A binder for this site had to cover hydrophobic side chains on a largely helical surface while accommodating the acidic and hydroxyl groups beside them. The target was a DUF982 domain-containing protein from Neorhizobium, and the binder was a nanobody, numbered here sequentially along its chain. Nothing was measured in the laboratory: all structures and effects on binding were computed predictions.

Target sequence: MFDPKRWRRPVVYEDENGLRRKVSSTEQASDILTSSWPVNSGEEFLRAHAIFLEVMSGSRPVAEARAAFLRAAEEADLDISGN

Starting nanobody: QVQLQESGGGLVQAGGSLRLSCAASEHTDRILIMGWFRQAPGKEREFVAAILLSLDSTYYADSVKGRFTISRDNAKRTQYLQMSSLKPEDTAVYYCAAGPGLSIFRKGDKKAYWGQGTQVTVSS

In silico complex, binder last:
Amino acid sequence: MFDPKRWRRPVVYEDENGLRRKVSSTEQASDILTSSWPVNSGEEFLRAHAIFLEVMSGSRPVAEARAAFLRAAEEADLDISGN
Amino acid sequence: QVQLQESGGGLVQAGGSLRLSCAASEHTDRILIMGWFRQAPGKEREFVAAILLSLDSTYYADSVKGRFTISRDNAKRTQYLQMSSLKPEDTAVYYCAAGPGLSIFRKGDKKAYWGQGTQVTVSS
Repeated sequence: MFDPKRWRRPVVYEDENGLRRKVSSTEQASDILTSSWPVNSGEEFLRAHAIFLEVMSGSRPVAEARAAFLRAAEEADLDISGN
Repeated sequence: QVQLQESGGGLVQAGGSLRLSCAASEHTDRILIMGWFRQAPGKEREFVAAILLSLDSTYYADSVKGRFTISRDNAKRTQYLQMSSLKPEDTAVYYCAAGPGLSIFRKGDKKAYWGQGTQVTVSS
């Protein structure tokens, strides 16, 4: 059974177009970073991908993926207030 | 369209070594992660190893850590899985995968590329 590595607390943020988005899993976070992210580079962007892989492989706690996503969003100047 | 071709599978005795290769038909900047999965009869596909191309960093399932090494040769558009200290439990069809992110972990994801698989059989 495939495990998307769900987060206990979703992230809710405003994307670059002002739309509210909700992210509930590590797999979903990876999809967002690869398909609908305002940048395709940056230190936290790359670290997030690395951390997602470590979470999927079982070598990191799932909560670290949520934290990595937030740092990547902050780096991209997205509004993450309230998380 | 990127196509992945595996090679190097076969029959090997326990304790032996084998190197799998996976060649991509063309370059694309849409591939961020390359990796290997395996599936034994009657079991679910499981993650084996991956390499994050931008950082050249490698990741392994616990069951293969220390025995398998993933690497790549960018000039040849080829990734490798060096398997050592093989056990009968490693017997499976091995698939190489490539994609823009964790899409390689979802069976049938259209954003991921998959090879046809190569059989590895480890006899006792």

In the starting model, the nanobody's CDR1 and CDR2 loops lay against the target helix bearing L46, H49, A50 and L53. CDR3 reached from this helix to the one bearing S30 and D31. Each trial was compared with the parent sequence, meaning the best design at that point.

Trial 1 introduced P100T/R106L in CDR3, a pair predicted to be deleterious. Binder P100 had rested on target T34, while R106 had packed against target F2 and E27 and formed salt bridges with E27 and D31. The variant could not be placed reliably on the target. Losing proline's rigidity or arginine's charge may have mattered, but the two effects could not be separated.

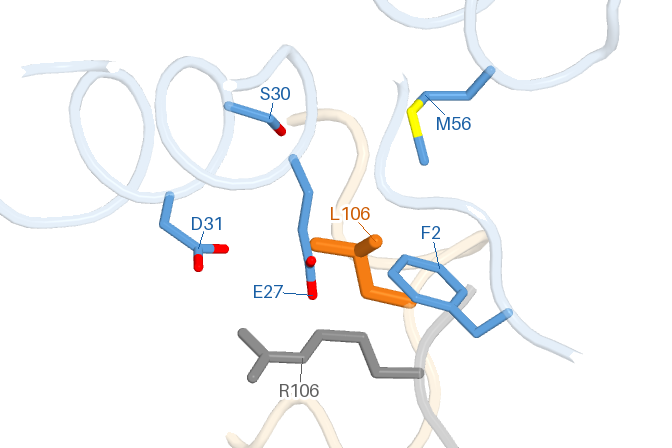
R106L is shown with the old side chain in gray, the new one in orange, and target F2, E27, S30, D31 and M56 in blue. These views use one predicted model apiece and draw its polar contacts as dashes; the text follows the consensus of the predictions, so the two can differ.

In trial 2, R106Y alone was predicted to be deleterious. Tyrosine offered an aromatic ring near target F2 but could not form arginine's salt bridges with target E27 and D31. No dependable model of the complex emerged, so there were no new contacts to explain the result.

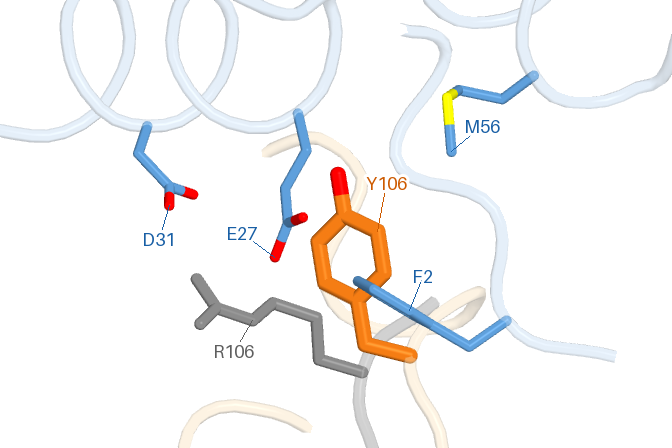
R106Y is shown near target F2, E27, D31 and M56.

The CDR3 replacement G101Y, in trial 3, was predicted to be strongly deleterious. The glycine had only grazed target S30 and T34, and with tyrosine the nanobody's placement became uncertain. The loop may have needed the backbone flexibility or close approach that glycine allows by lacking a side chain.

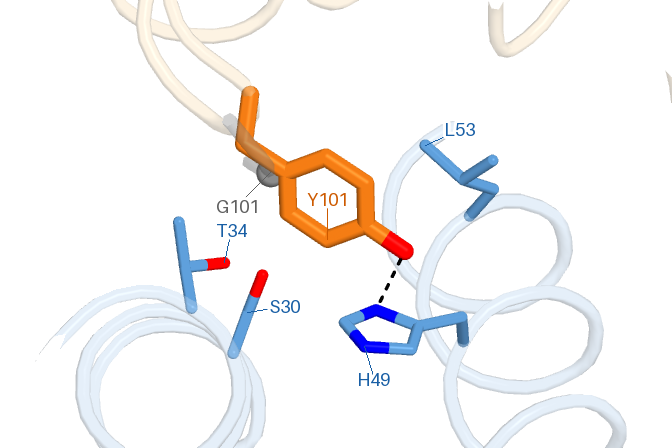
G101Y is shown with target S30, T34, H49 and L53.

Trial 4 made S54A in CDR2, and the predicted effect was beneficial. Serine had made only glancing contact with target L46, whereas alanine packed against it. Removing the hydroxyl probably gave the leucine a more suitable, nonpolar neighbor. S54A was carried forward into the parent sequence.

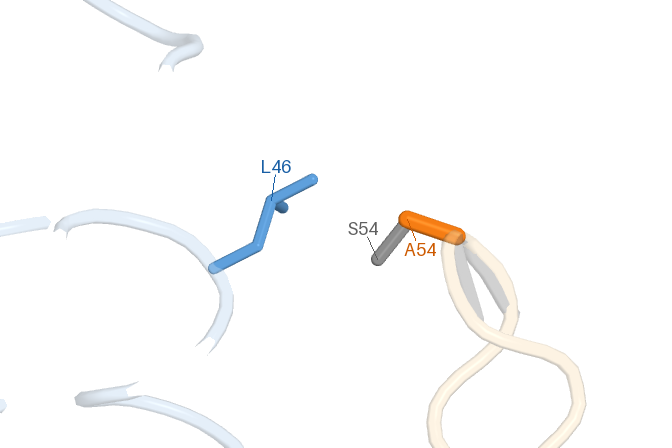
S54A is shown beside target L46.

For I33Y/K111T, in trial 5, the prediction was strongly deleterious. In CDR1, tyrosine lay against target L53 as isoleucine had. In CDR3, K111 had only brushed target S35 in the model of this parent sequence, and threonine made no consistent contact. These modest differences did not explain so large an effect, although added bulk at 33 or lost charge at 111 could have contributed.

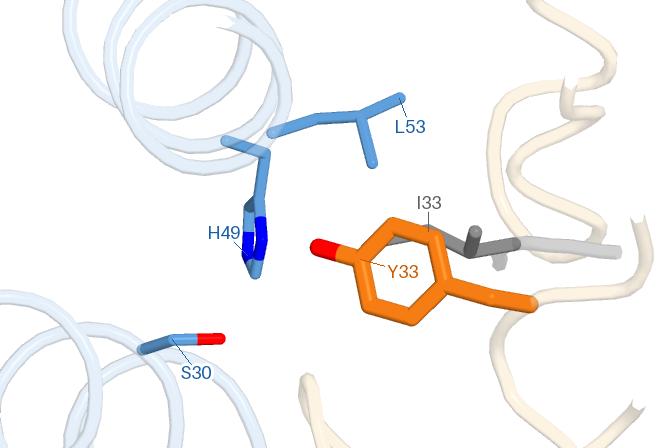
I33Y is shown with target S30, H49 and L53.

Trial 6 applied R106Y to the parent sequence carrying S54A, where it was predicted to be beneficial. The salt bridges to target E27 and D31 disappeared, but tyrosine packed against target F2, P4 and E27 and hydrogen bonded to the backbone of D3. Binder F105 meanwhile lost contact with target F2. The new hold on the target's N-terminal loop apparently outweighed these losses, and R106Y was retained. Only S54A, in another loop, distinguished this variant from that of trial 2, and the contacts did not reveal why the outcome reversed.

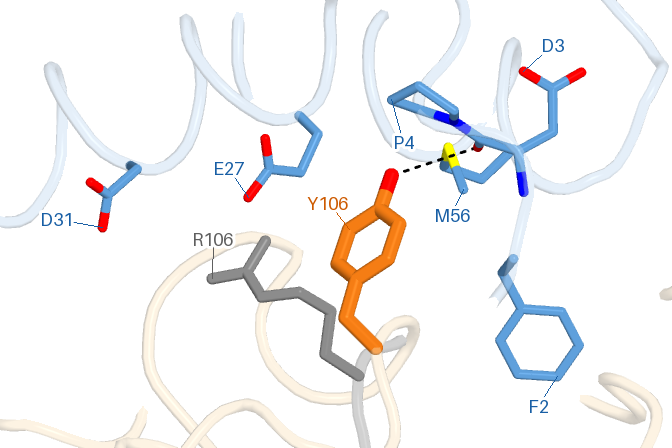
R106Y is shown among target F2, D3, P4, E27, D31 and M56.

Y59F/F105L followed in trial 7 and was predicted to be strongly deleterious. Y59 in CDR2 had covered target A50, L53 and E54, and F105 in CDR3 had covered target L53 and M56. One replacement removed a hydroxyl and the other an aromatic ring, leaving no convincing arrangement of the complex. Either could have disturbed the fit around target L53.

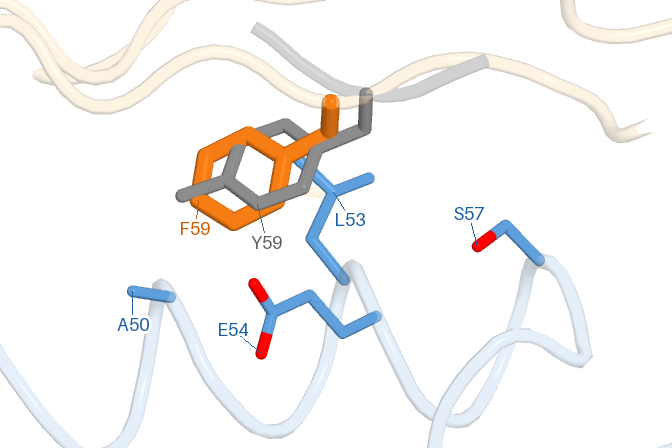
Y59F is shown with target A50, L53, E54 and S57.

Trial 8 combined L55F in CDR2 with Y106N in CDR3, with a strongly deleterious predicted effect. Binder F55 kept leucine's contact with target L46 and also reached A50, which binder Y59 ceased to touch. N106 retained target F2 but lost P4, E27 and the hydrogen bond to D3. Elsewhere, binder F105 regained target F2, and binder D109 came close to the similarly charged target D31. Lost packing and charge repulsion were plausible costs, though neither replacement was tested alone.

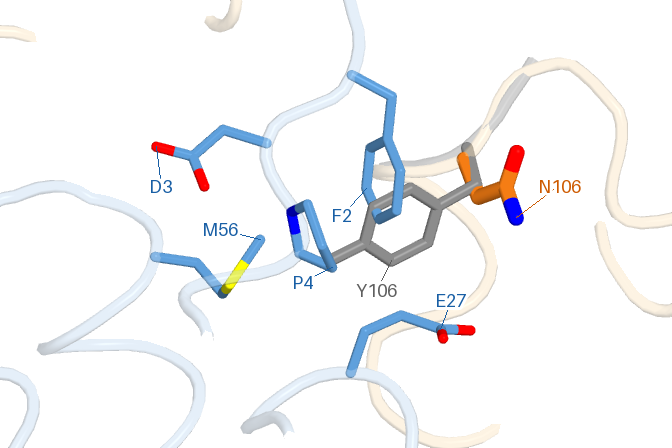
Y106N is shown near target F2, D3, P4, E27 and M56.

In trial 9, Y59W/F105M was predicted to be strongly deleterious. A larger ring replaced the tyrosine over target A50, L53 and E54, and a flexible chain replaced the phenylalanine over target L53 and M56. The variant had no well-defined binding geometry. Together with trial 7, this suggested that at least one of the original aromatic residues supplied a shape that hydrophobicity alone could not replace.

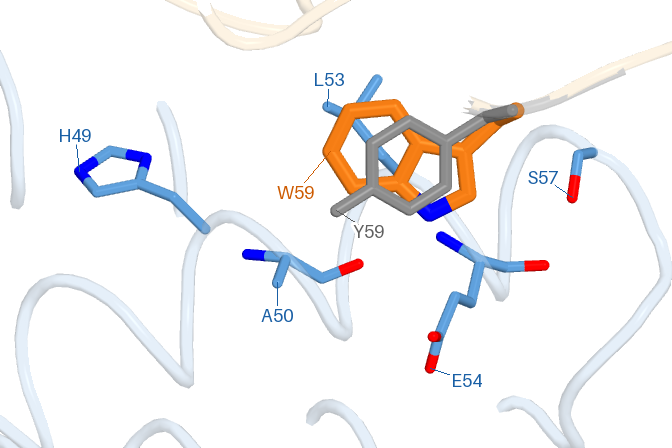
Y59W, overlaid on the earlier design's pose, is shown with target H49, A50, L53, E54 and S57.

Trial 10 tested L52F in CDR2, which was predicted to be strongly deleterious. The leucine had sat against target H49 and A50, and the phenylalanine variant could not be positioned with confidence. Both side chains are nonpolar, so the larger, stiffer ring may have fitted poorly among its neighbors in this parent sequence.

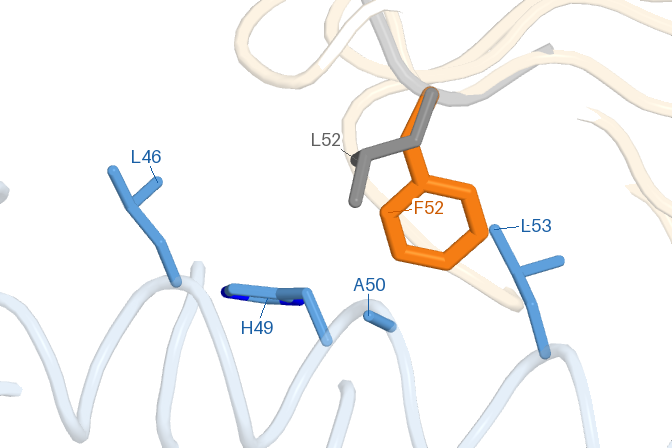
L52F, overlaid on the earlier design's pose, is shown with target L46, H49, A50 and L53.

With G101S, trial 11 gave a strongly deleterious prediction. The glycine had lightly touched target S30, T34 and H49, and serine left the complex without a reliable model. Since a small polar residue fared badly, as the large tyrosine had, the likely requirement was glycine itself, perhaps for the shape of CDR3.

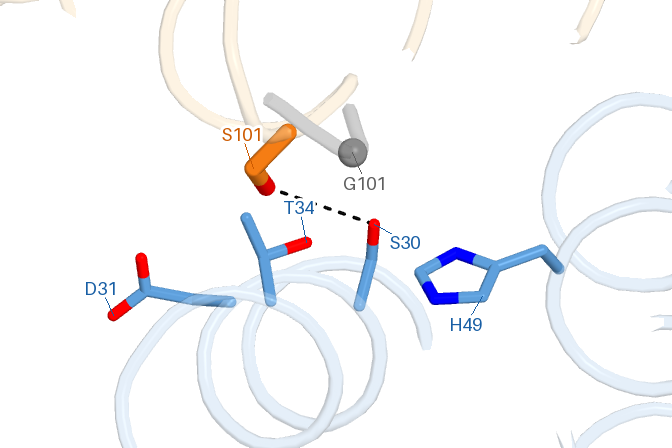
G101S is shown near target S30, D31, T34 and H49.

L102S, the CDR3 replacement in trial 12, was predicted to be deleterious. Leucine had nestled among target T26, S30, F52, L53 and M56, with a hydrogen bond from its backbone to S30. In the variant the nanobody shifted, and serine hydrogen bonded to target S30 and H49 while touching H49 and L53. Binder S103 gained hydrogen bonds to target S30 and T34, but binder L52 lost target H49, and Y106 lost target D3 and P4. The new polar contacts, which must compete with water, apparently did not repay the lost hydrophobic packing.

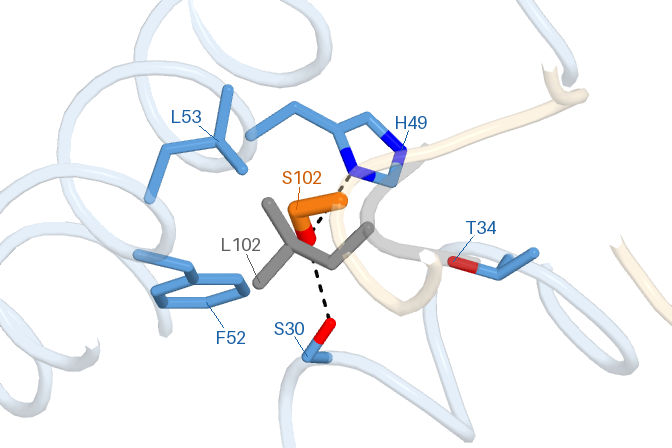
L102S is shown with target S30, T34, H49, F52 and L53, with the old binder overlaid on the new pose.

Trial 13 joined replacements in CDR1 and CDR2 as I33V/L52F, and the pair was predicted to be beneficial. Valine preserved the contact with target L53, while binder F52 kept target H49 and A50 and extended to L46 and L53. Binder L32 lost its contact with target H49. This variant differed from that of trial 10 only by I33V, so trimming one carbon from residue 33 plausibly made room for the ring. Whether valine would help without the phenylalanine was not tested. Both replacements entered the parent sequence.

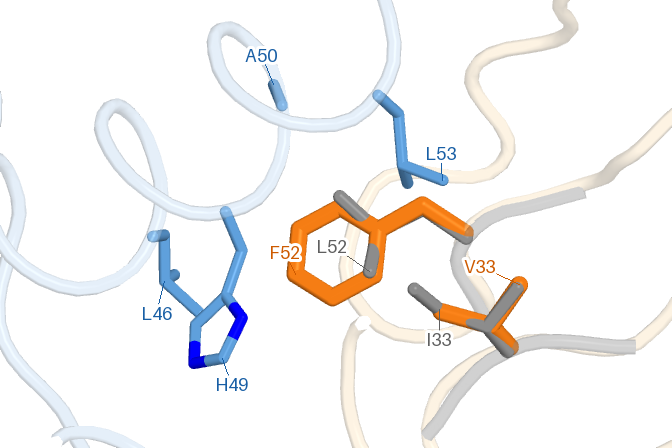
I33V/L52F is shown against target L46, H49, A50 and L53.

In trial 14, the binder replacement F52K was predicted to be strongly deleterious. The ring had spanned target L46, H49, A50 and L53, and with lysine no trustworthy placement was found. Burying a charged amine on this mostly nonpolar patch would probably cost hydration while also sacrificing the ring's broad contact.

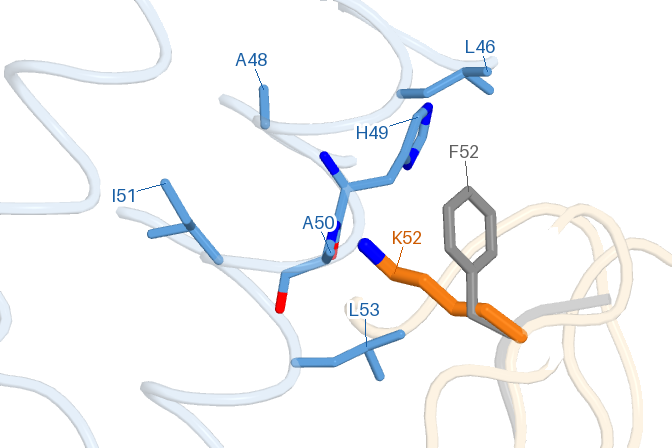
F52K, overlaid on the earlier design's pose, is shown with target L46, A48, H49, A50, I51 and L53.

Trial 15 made L55I in CDR2, and its predicted effect was strongly deleterious. Leucine had leaned on target L46, whereas isoleucine met target F45 and H49 in a shifted complex. Binder F47 gained target L53 and binder Y59 gained target H49, but binder V33 lost target L53, and binder F52 lost target L46 and A50. Moving the side chain's branch nearer the backbone seemed enough to upset the surrounding fit.

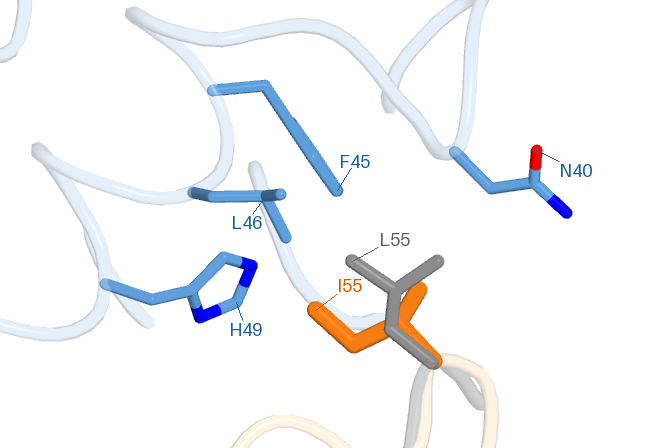
L55I is shown with target N40, F45, L46 and H49, with the old binder overlaid on the new pose.

L102F, in trial 16, was predicted to be strongly deleterious. The leucine had fitted among target T26, S30, F52, L53 and M56, and phenylalanine left the binding arrangement unresolved. Read alongside L102S, this suggested a space that rewarded hydrophobic filling but could not accommodate an aromatic ring.

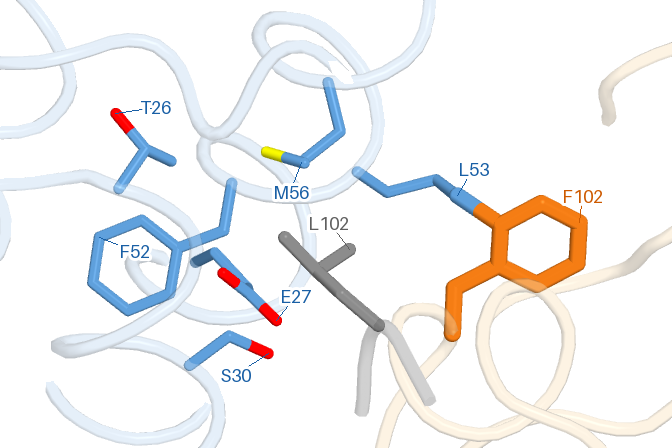
L102F is shown among target T26, E27, S30, F52, L53 and M56.

The best design overall came from trial 13 and carried I33V/L52F/S54A/R106Y. Together these replacements were predicted to be strongly beneficial relative to the starting nanobody, and the interface was modelled with confidence.

Final nanobody: QVQLQESGGGLVQAGGSLRLSCAASEHTDRILVMGWFRQAPGKEREFVAAIFLALDSTYYADSVKGRFTISRDNAKRTQYLQMSSLKPEDTAVYYCAAGPGLSIFYKGDKKAYWGQGTQVTVSS

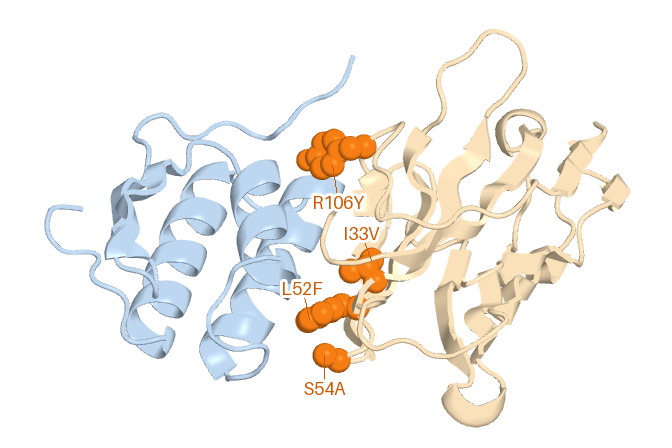
The final complex is shown with the target in pale blue, the binder in pale orange, and the side chains that differ from the start as orange spheres.

For this target, the predictions favored closely fitted nonpolar and aromatic side chains along the helix from L46 to S57, centered on L53. On the binder, this meant phenylalanine at 52 paired with the small valine at 33, alanine at 54, leucines at 55 and 102, and the rings of Y59 and F105. Glycine was preferred at 101 despite its sparse contacts. With A54 present, tyrosine was favored at 106, where in the final model it lay against target F2, P4, E27 and M56. Around this core, binder E44, F47 and P100 touched target M1, S57 and T34, respectively, and binder K111 formed a salt bridge with target D31, although their individual contributions were not isolated.

The predictions argued against a positive charge at binder position 52, a side chain at 101, a small polar or aromatic residue at 102, isoleucine at 55, and replacing Y59 and F105 together. They favored matching shape as well as hydrophobicity, and judging each side chain in its sequence context, since both L52F and R106Y were predicted to be deleterious in one setting yet belonged to the best design.